A glutamate on a surface loop of the endoribonuclease YoeB is the most distinctive residue of this site: the starting nanobody surrounds it with a framework tryptophan and two CDR2 side chains. All structures and binding effects discussed here come from modeling, and none has been tested by experiment.

Target sequence: MNKVFTDIAWEDYLYWQTTDKKVLKKIHELIKDIERHGNEGLGKPEPLKYELEGLWSRRITPEHRLIYKFDDENIYILQCRGHYD

Starting nanobody: EVQLLESGGGEVQPGGSLRLSCAASGFTLSRYHMSWYRQAPGKQREWVSVIVLFGITNYAESVKGRFTISRDNAKNTLYLQMSSLRAEDTAVYYCARSNLGSLSGEYLSWGQGTLVTVKP

Numbering is sequential along each chain and follows no antibody scheme. The glutamate is target Glu51, met by binder Trp47, Val50 and Asn58. Binder Phe54 lies against the target's strands, binder Arg31 pairs with target Asp7, and CDR3 brings two leucines to target Leu52. Each variant is compared with the baseline, the best design so far, and its substitutions are kept only if it improves on that design.

The variant p.Ser102Gly leaves computed binding about the same. Ser102, in CDR3, has no stable partner, and the glycine only brushes target His83. Binder Tyr32 gains a contact with target Ile8, without evident benefit. The serine side chain appears dispensable.

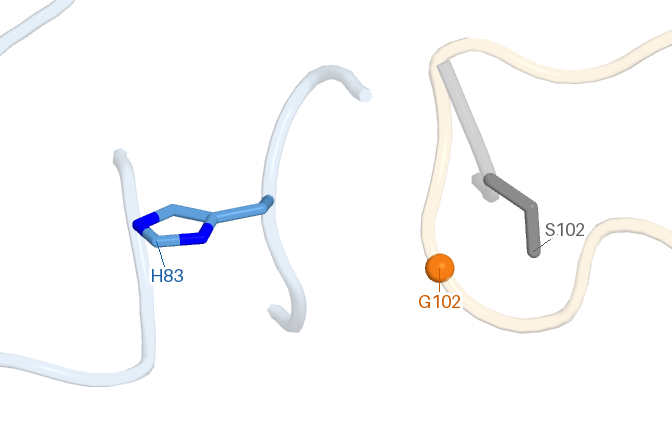
The p.Ser102Gly substitution near target His83, with the old side chain in gray, the new residue in orange and the target in blue. Throughout, dashed lines are the polar contacts of just the one model drawn; the description keeps to bonds found in a majority of the models.

With p.Ser104Arg, predicted affinity is essentially unchanged. The CDR3 serine grazes target Asp85, and arginine grazes both Tyr84 and Asp85. No salt bridge forms: placing opposite charges near each other does not ensure that they pair.

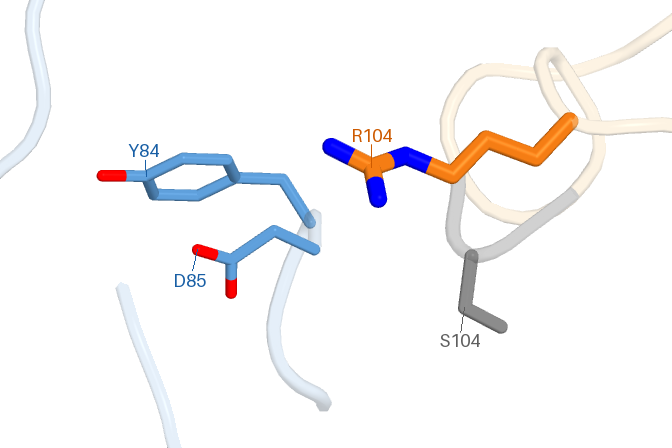
Target Tyr84 and Asp85 beside p.Ser104Arg, with the old binder superposed on the new pose.

The pair p.Asn58Trp/p.Ser104Leu is predicted to weaken binding greatly. In the baseline, CDR2 Asn58 rests against target Glu51 and Glu53 and hydrogen-bonds to their backbone, whereas binder Ser104 is peripheral. The variant cannot be placed reliably, so its contacts are unknown. A bulky indole probably cannot reproduce the amide's bonds, although neither substitution is tested alone.

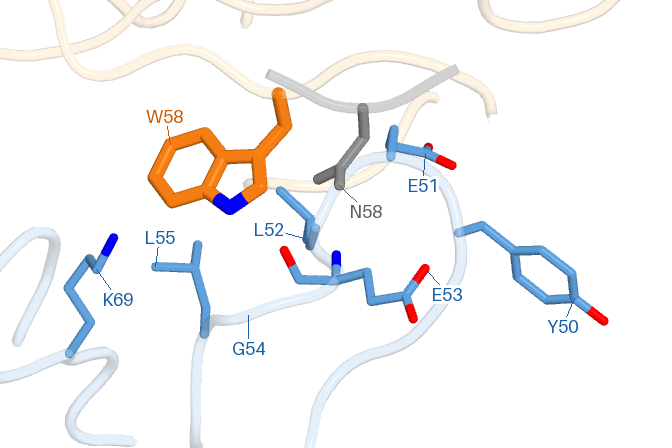
The p.Asn58Trp substitution with target residues Tyr50 through Leu55 and Lys69.

Computed binding holds steady with p.Asn99Met. This CDR3 asparagine has no persistent contact, while methionine reaches Ile8 on a target helix. The two nonpolar side chains suit each other, but the added contact seems too minor to matter.

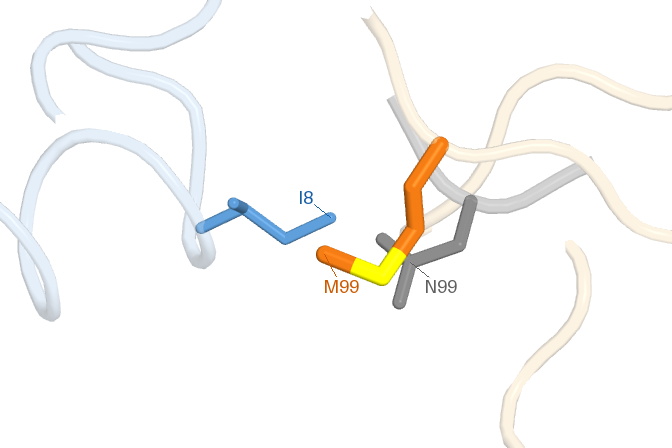
The p.Asn99Met substitution beside target Ile8.

The substitution p.Leu103Gln is expected to reduce affinity. Leu103 in CDR3 lies against target Leu52 and Tyr84; with glutamine, the binder's placement becomes uncertain. A plausible reason is that a polar amide pays to shed water beside these largely nonpolar side chains and gets little in return.

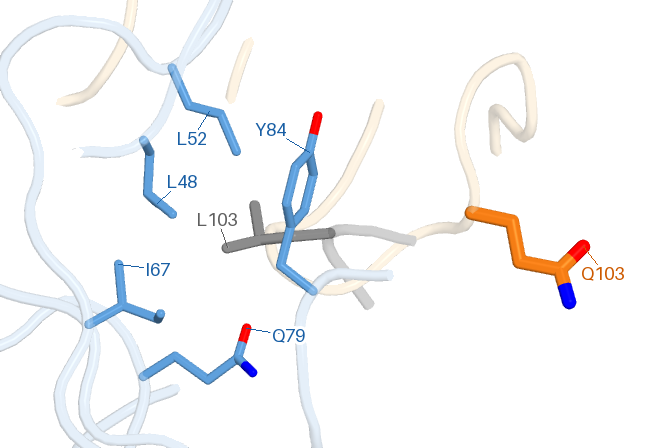
The p.Leu103Gln variant laid onto the earlier pose, among target Leu48, Leu52, Ile67, Gln79 and Tyr84.

For p.Phe54Tyr/p.Asn58Arg, computed binding goes down sharply. CDR2 Phe54 normally sits among target Val4, Thr6, Tyr76 and Leu78, with a backbone hydrogen bond to Lys69. No dependable arrangement emerges for the variant. The added hydroxyl may fit that patch poorly, and arginine may be too long to bond to the target loop as binder Asn58 does. Either or both could be responsible.

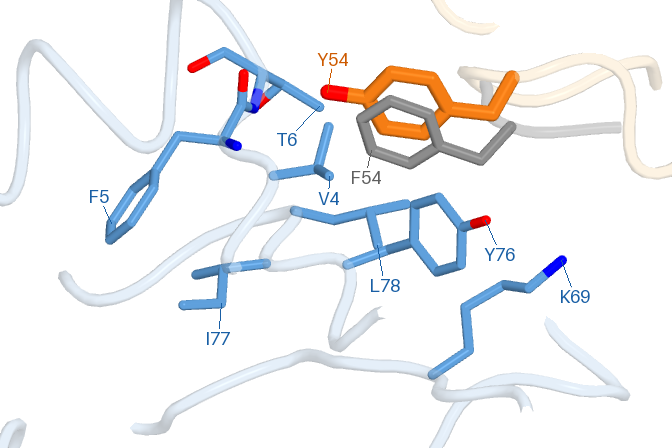
The p.Phe54Tyr substitution on the earlier pose, with target residues including Val4, Thr6, Lys69, Tyr76 and Leu78.

Combining p.Val52Arg/p.Leu103Gln is predicted to weaken binding. Binder Val52, in CDR2, lightly touches target Glu51, Leu52, Leu55 and Leu78. Arginine might pair with the glutamate or crowd the leucines, but the modeled complex is too uncertain to tell. Since p.Leu103Gln is unfavorable alone, the loss cannot be pinned on the arginine.

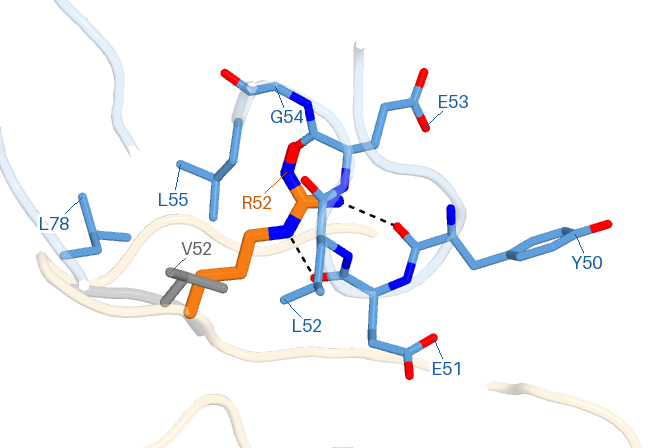
The p.Val52Arg substitution with target residues Tyr50 through Leu55 and Leu78.

Under p.Leu103Met, expected affinity stays about level. The leucine's contacts with target Leu52 and Tyr84 disappear, and methionine forms no lasting replacements. Contacts alone therefore do not explain why methionine is tolerated and glutamine is not; nonpolar character may matter more here than exact packing.

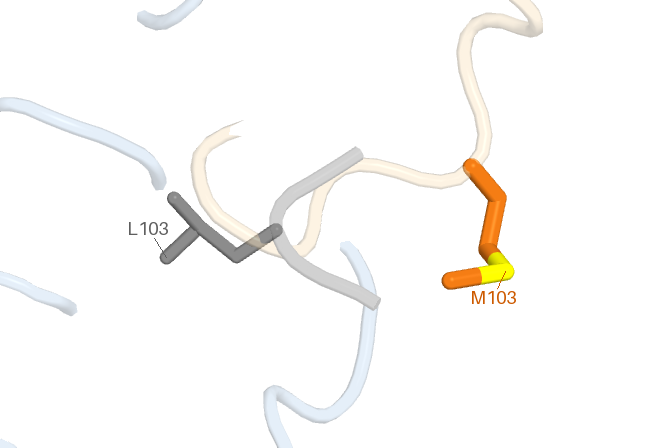
The p.Leu103Met substitution, with the old binder superposed on the new pose.

The variant p.Asn58Met/p.Ser104Gly is expected to reduce affinity severely. Its position on the target is unresolved. Methionine lacks the amide with which binder Asn58 bonds to the backbone of target Glu51 and Glu53, while glycine replaces a serine that hardly meets the target. Three different replacements of Asn58 now accompany large losses, which implicates that position, though each comes with another substitution.

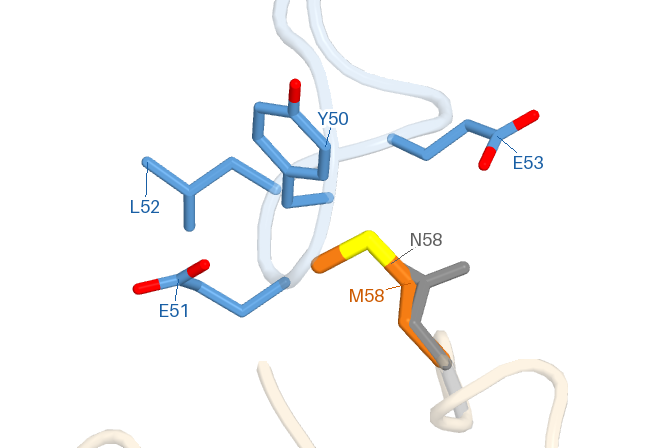
The p.Asn58Met substitution on the earlier pose, beside target Tyr50, Glu51, Leu52 and Glu53.

Together, p.Leu100Gly/p.Gly101Phe make little difference to computed binding. CDR3 position 100 gives up its contacts with target Leu52 and Leu78. Position 101, which previously just skimmed target Gln79, now covers Leu52, Leu55, Ile67, Leu78 and Gln79, with a backbone hydrogen bond to Gln79. This looks like compensation, with the neighboring position serving the same hydrophobic patch.

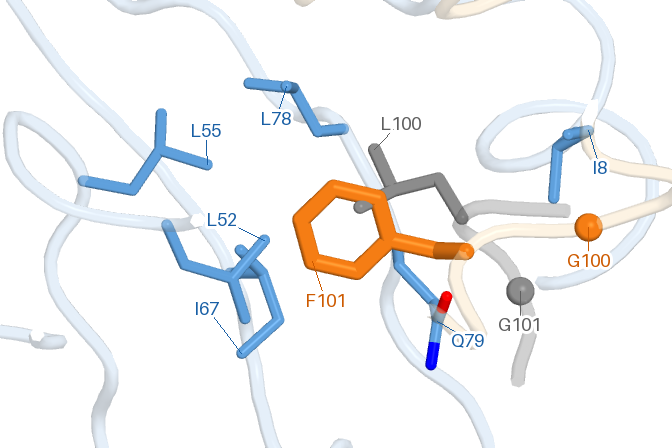
The p.Leu100Gly/p.Gly101Phe pair with target Ile8, Leu52, Leu55, Ile67, Leu78 and Gln79.

The substitution p.Thr57Ile is predicted to strengthen binding, and it joins the baseline. Neither residue at this CDR2 position makes steady contact with the target, so direct contacts do not explain the gain. Isoleucine might influence how its binder neighbors Ile56 and Asn58 are presented, but that is conjecture.

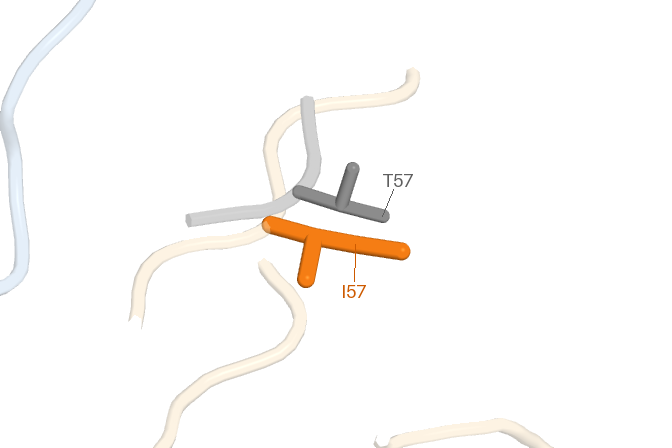
The p.Thr57Ile substitution in the binder.

Against the Ile57 baseline, p.Leu100Asn/p.Glu106Tyr leaves predicted affinity much as it is. Binder Leu100 here contacts target Leu52, Ile67, Leu78 and Gln79, whereas asparagine merely brushes Ile8. CDR3 position 106 has no stable partner before or after. Binder Leu103 picks up target Ile67, perhaps offsetting some of the lost packing.

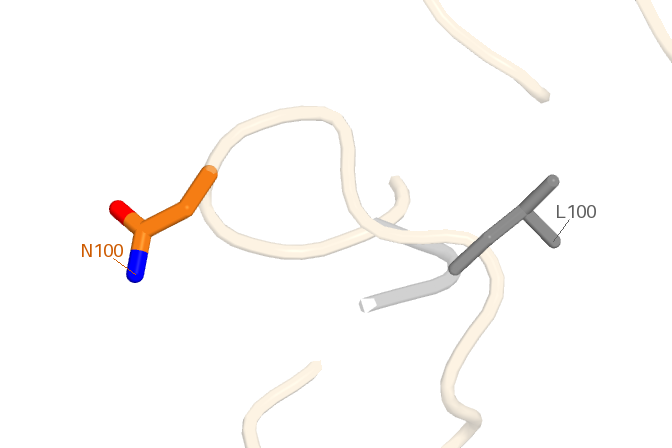
The p.Leu100Asn substitution, with the old binder laid onto the new pose.

With p.Leu100Ile, computed binding hardly moves. The isomer keeps target Leu52 and Leu78 but loses Ile67 and Gln79. Precise side-chain shape seems unimportant at this binder position.

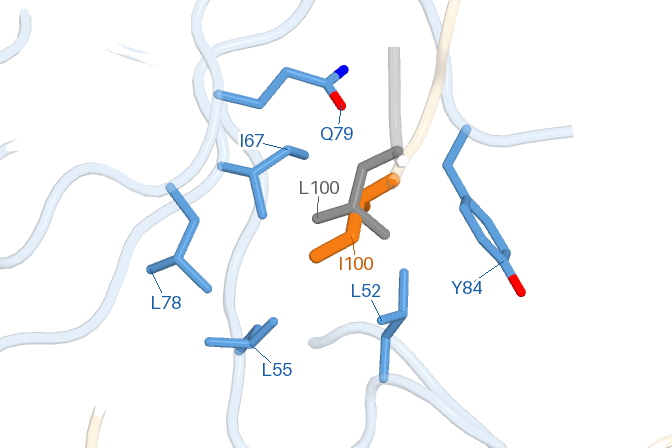
The p.Leu100Ile substitution among target Leu52, Leu55, Ile67, Leu78, Gln79 and Tyr84.

For p.Tyr32Arg/p.Leu53Phe, computed binding goes down steeply. In the baseline, CDR1 Tyr32 grazes target Ile8 and CDR2 Leu53 leans on target Thr6. The variant has no trustworthy placement. Phenylalanine may be too bulky beside the threonine, or a new positive charge may disturb the neighboring salt bridge from binder Arg31 to target Asp7; the effects cannot be separated.

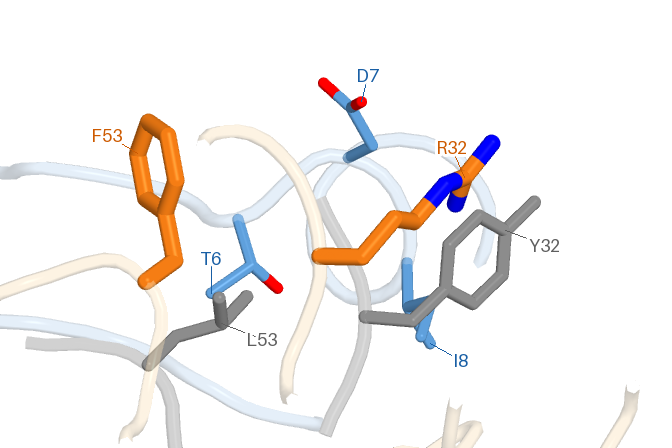
The p.Tyr32Arg/p.Leu53Phe pair beside target Thr6, Asp7 and Ile8.

The pair p.Leu53Trp/p.Gly101Asn is predicted to weaken binding greatly. It enlarges the residue facing target Thr6 and adds a side chain where glycine skims target Gln79 and His83. The new contacts cannot be assigned with confidence. A second large loss with an aromatic at binder position 53 suggests limited room there, although the asparagine may contribute.

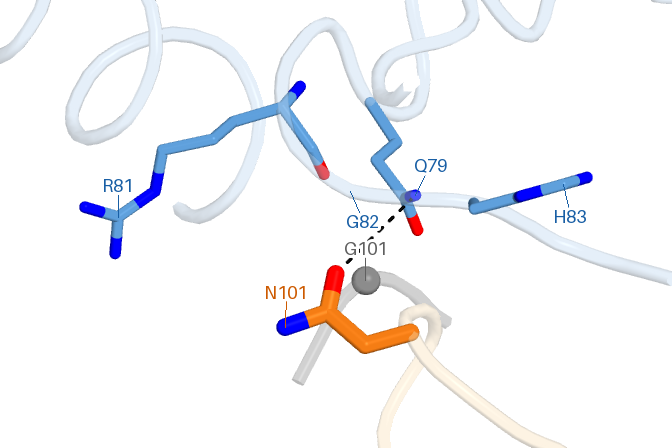
The p.Gly101Asn substitution with target Gln79, Arg81, Gly82 and His83.

Introducing p.Ile56Glu/p.Gly101Phe is expected to reduce affinity by a wide margin. CDR2 Ile56 lies against target Gly54, Leu55 and Lys69; glutamate retains only the lysine, forming a salt bridge with it. Binder Phe101 spreads over target Arg65, Ile67, Gln79 and Arg81 through Tyr84. Binder Arg31, His33 and Leu100 also add interactions with target Asp7, Leu78 and Gln79, respectively.

More contacts thus need not mean a better design. Partly burying a carboxylate near target Leu55 may cost more than the salt bridge repays. The phenylalanine could also be at fault: it is tolerated alongside binder Gly100, but sits differently with Leu100 present.

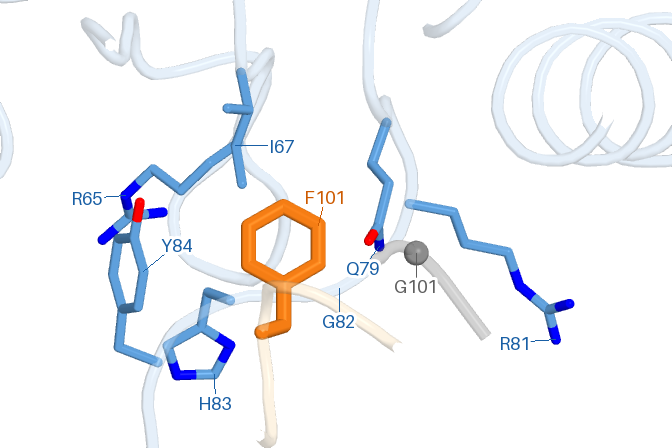
The p.Gly101Phe substitution with target Arg65, Ile67, Gln79 and Arg81 through Tyr84, the old binder superposed on the new pose.

With p.Ser102Gly/p.Gly105Leu, computed binding goes up, and both substitutions enter the baseline. Neither original CDR3 residue has a steady partner. Now Leu105 settles against target Glu51 and Leu52, while Gly102 lightly touches target Ile67, Gln79, His83 and Tyr84. Because p.Ser102Gly alone is neutral in the starting design, the leucine's packing is the likelier explanation, though glycine's flexibility may help it reach.

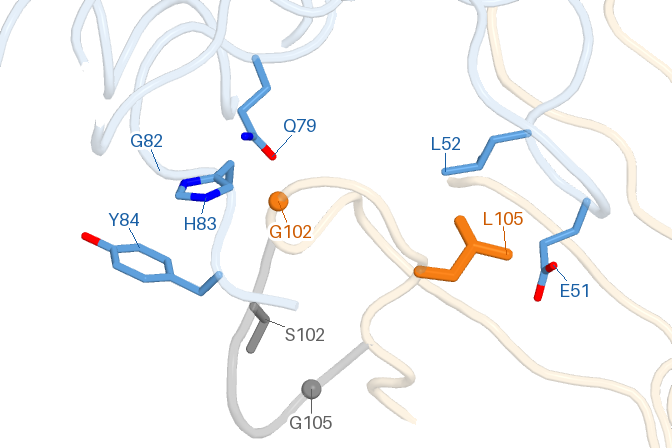
The p.Ser102Gly/p.Gly105Leu pair with target Glu51, Leu52, Gln79 and Gly82 through Tyr84, the old binder laid onto the new pose.

On this baseline, p.Gly101Arg has no appreciable effect on predicted binding. Glycine makes glancing contact with target Gln79 and Tyr84, and arginine only with Gln79. The long, charged side chain apparently finds no useful partner.

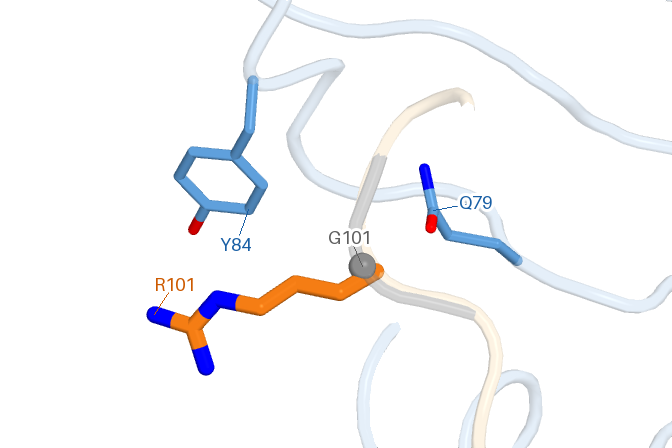
The p.Gly101Arg substitution near target Gln79 and Tyr84.

The best design overall is p.Thr57Ile/p.Ser102Gly/p.Gly105Leu. It is predicted to bind far more strongly than the starting nanobody, with moderate confidence in the modeled interface.

Final sequence: EVQLLESGGGEVQPGGSLRLSCAASGFTLSRYHMSWYRQAPGKQREWVSVIVLFGIINYAESVKGRFTISRDNAKNTLYLQMSSLRAEDTAVYYCARSNLGGLSLEYLSWGQGTLVTVKP

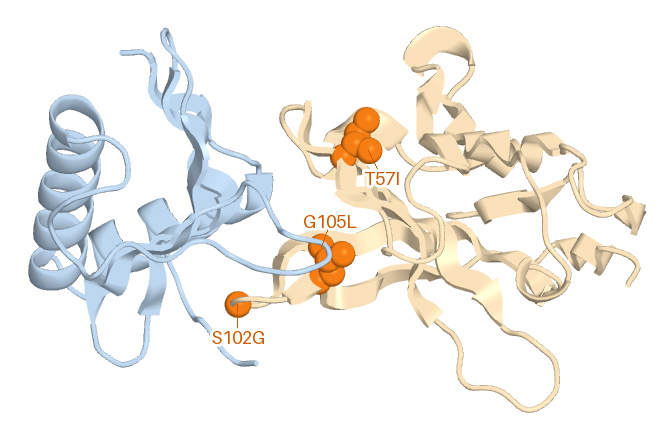
The whole final complex, with YoeB in pale blue, the nanobody in pale orange and the side chains that differ from the start as orange spheres.

The predictions favor a binder that preserves its CDR2 contacts: a small amide at position 58 for the backbone of target Glu51 and Glu53, phenylalanine at 54 for target Val4, Thr6, Tyr76 and Leu78, and aliphatic side chains at 53 and 56 for target Thr6 and Leu55. Isoleucine is preferred to threonine at 57, for no visible reason. Binder Trp47 and Val50 flank target Glu51, and binder Arg31 pairs with target Asp7, though no variant tests alternatives to these three.

In CDR3, the predictions favor nonpolar coverage around target Leu52. Binder Leu100 covers target Leu52, Ile67, Leu78 and Gln79; binder Leu105, accompanied by Gly102, meets target Glu51 and Leu52; and binder Leu103 ends up against target Leu48 and His83. This loop is the more forgiving, accepting several replacements without gain or loss.

The predictions argue against glutamine at binder position 103 and, on the evidence of paired substitutions only, against replacing Asn58, putting aromatics at 53 or placing a carboxylate at 56, even when it forms a salt bridge.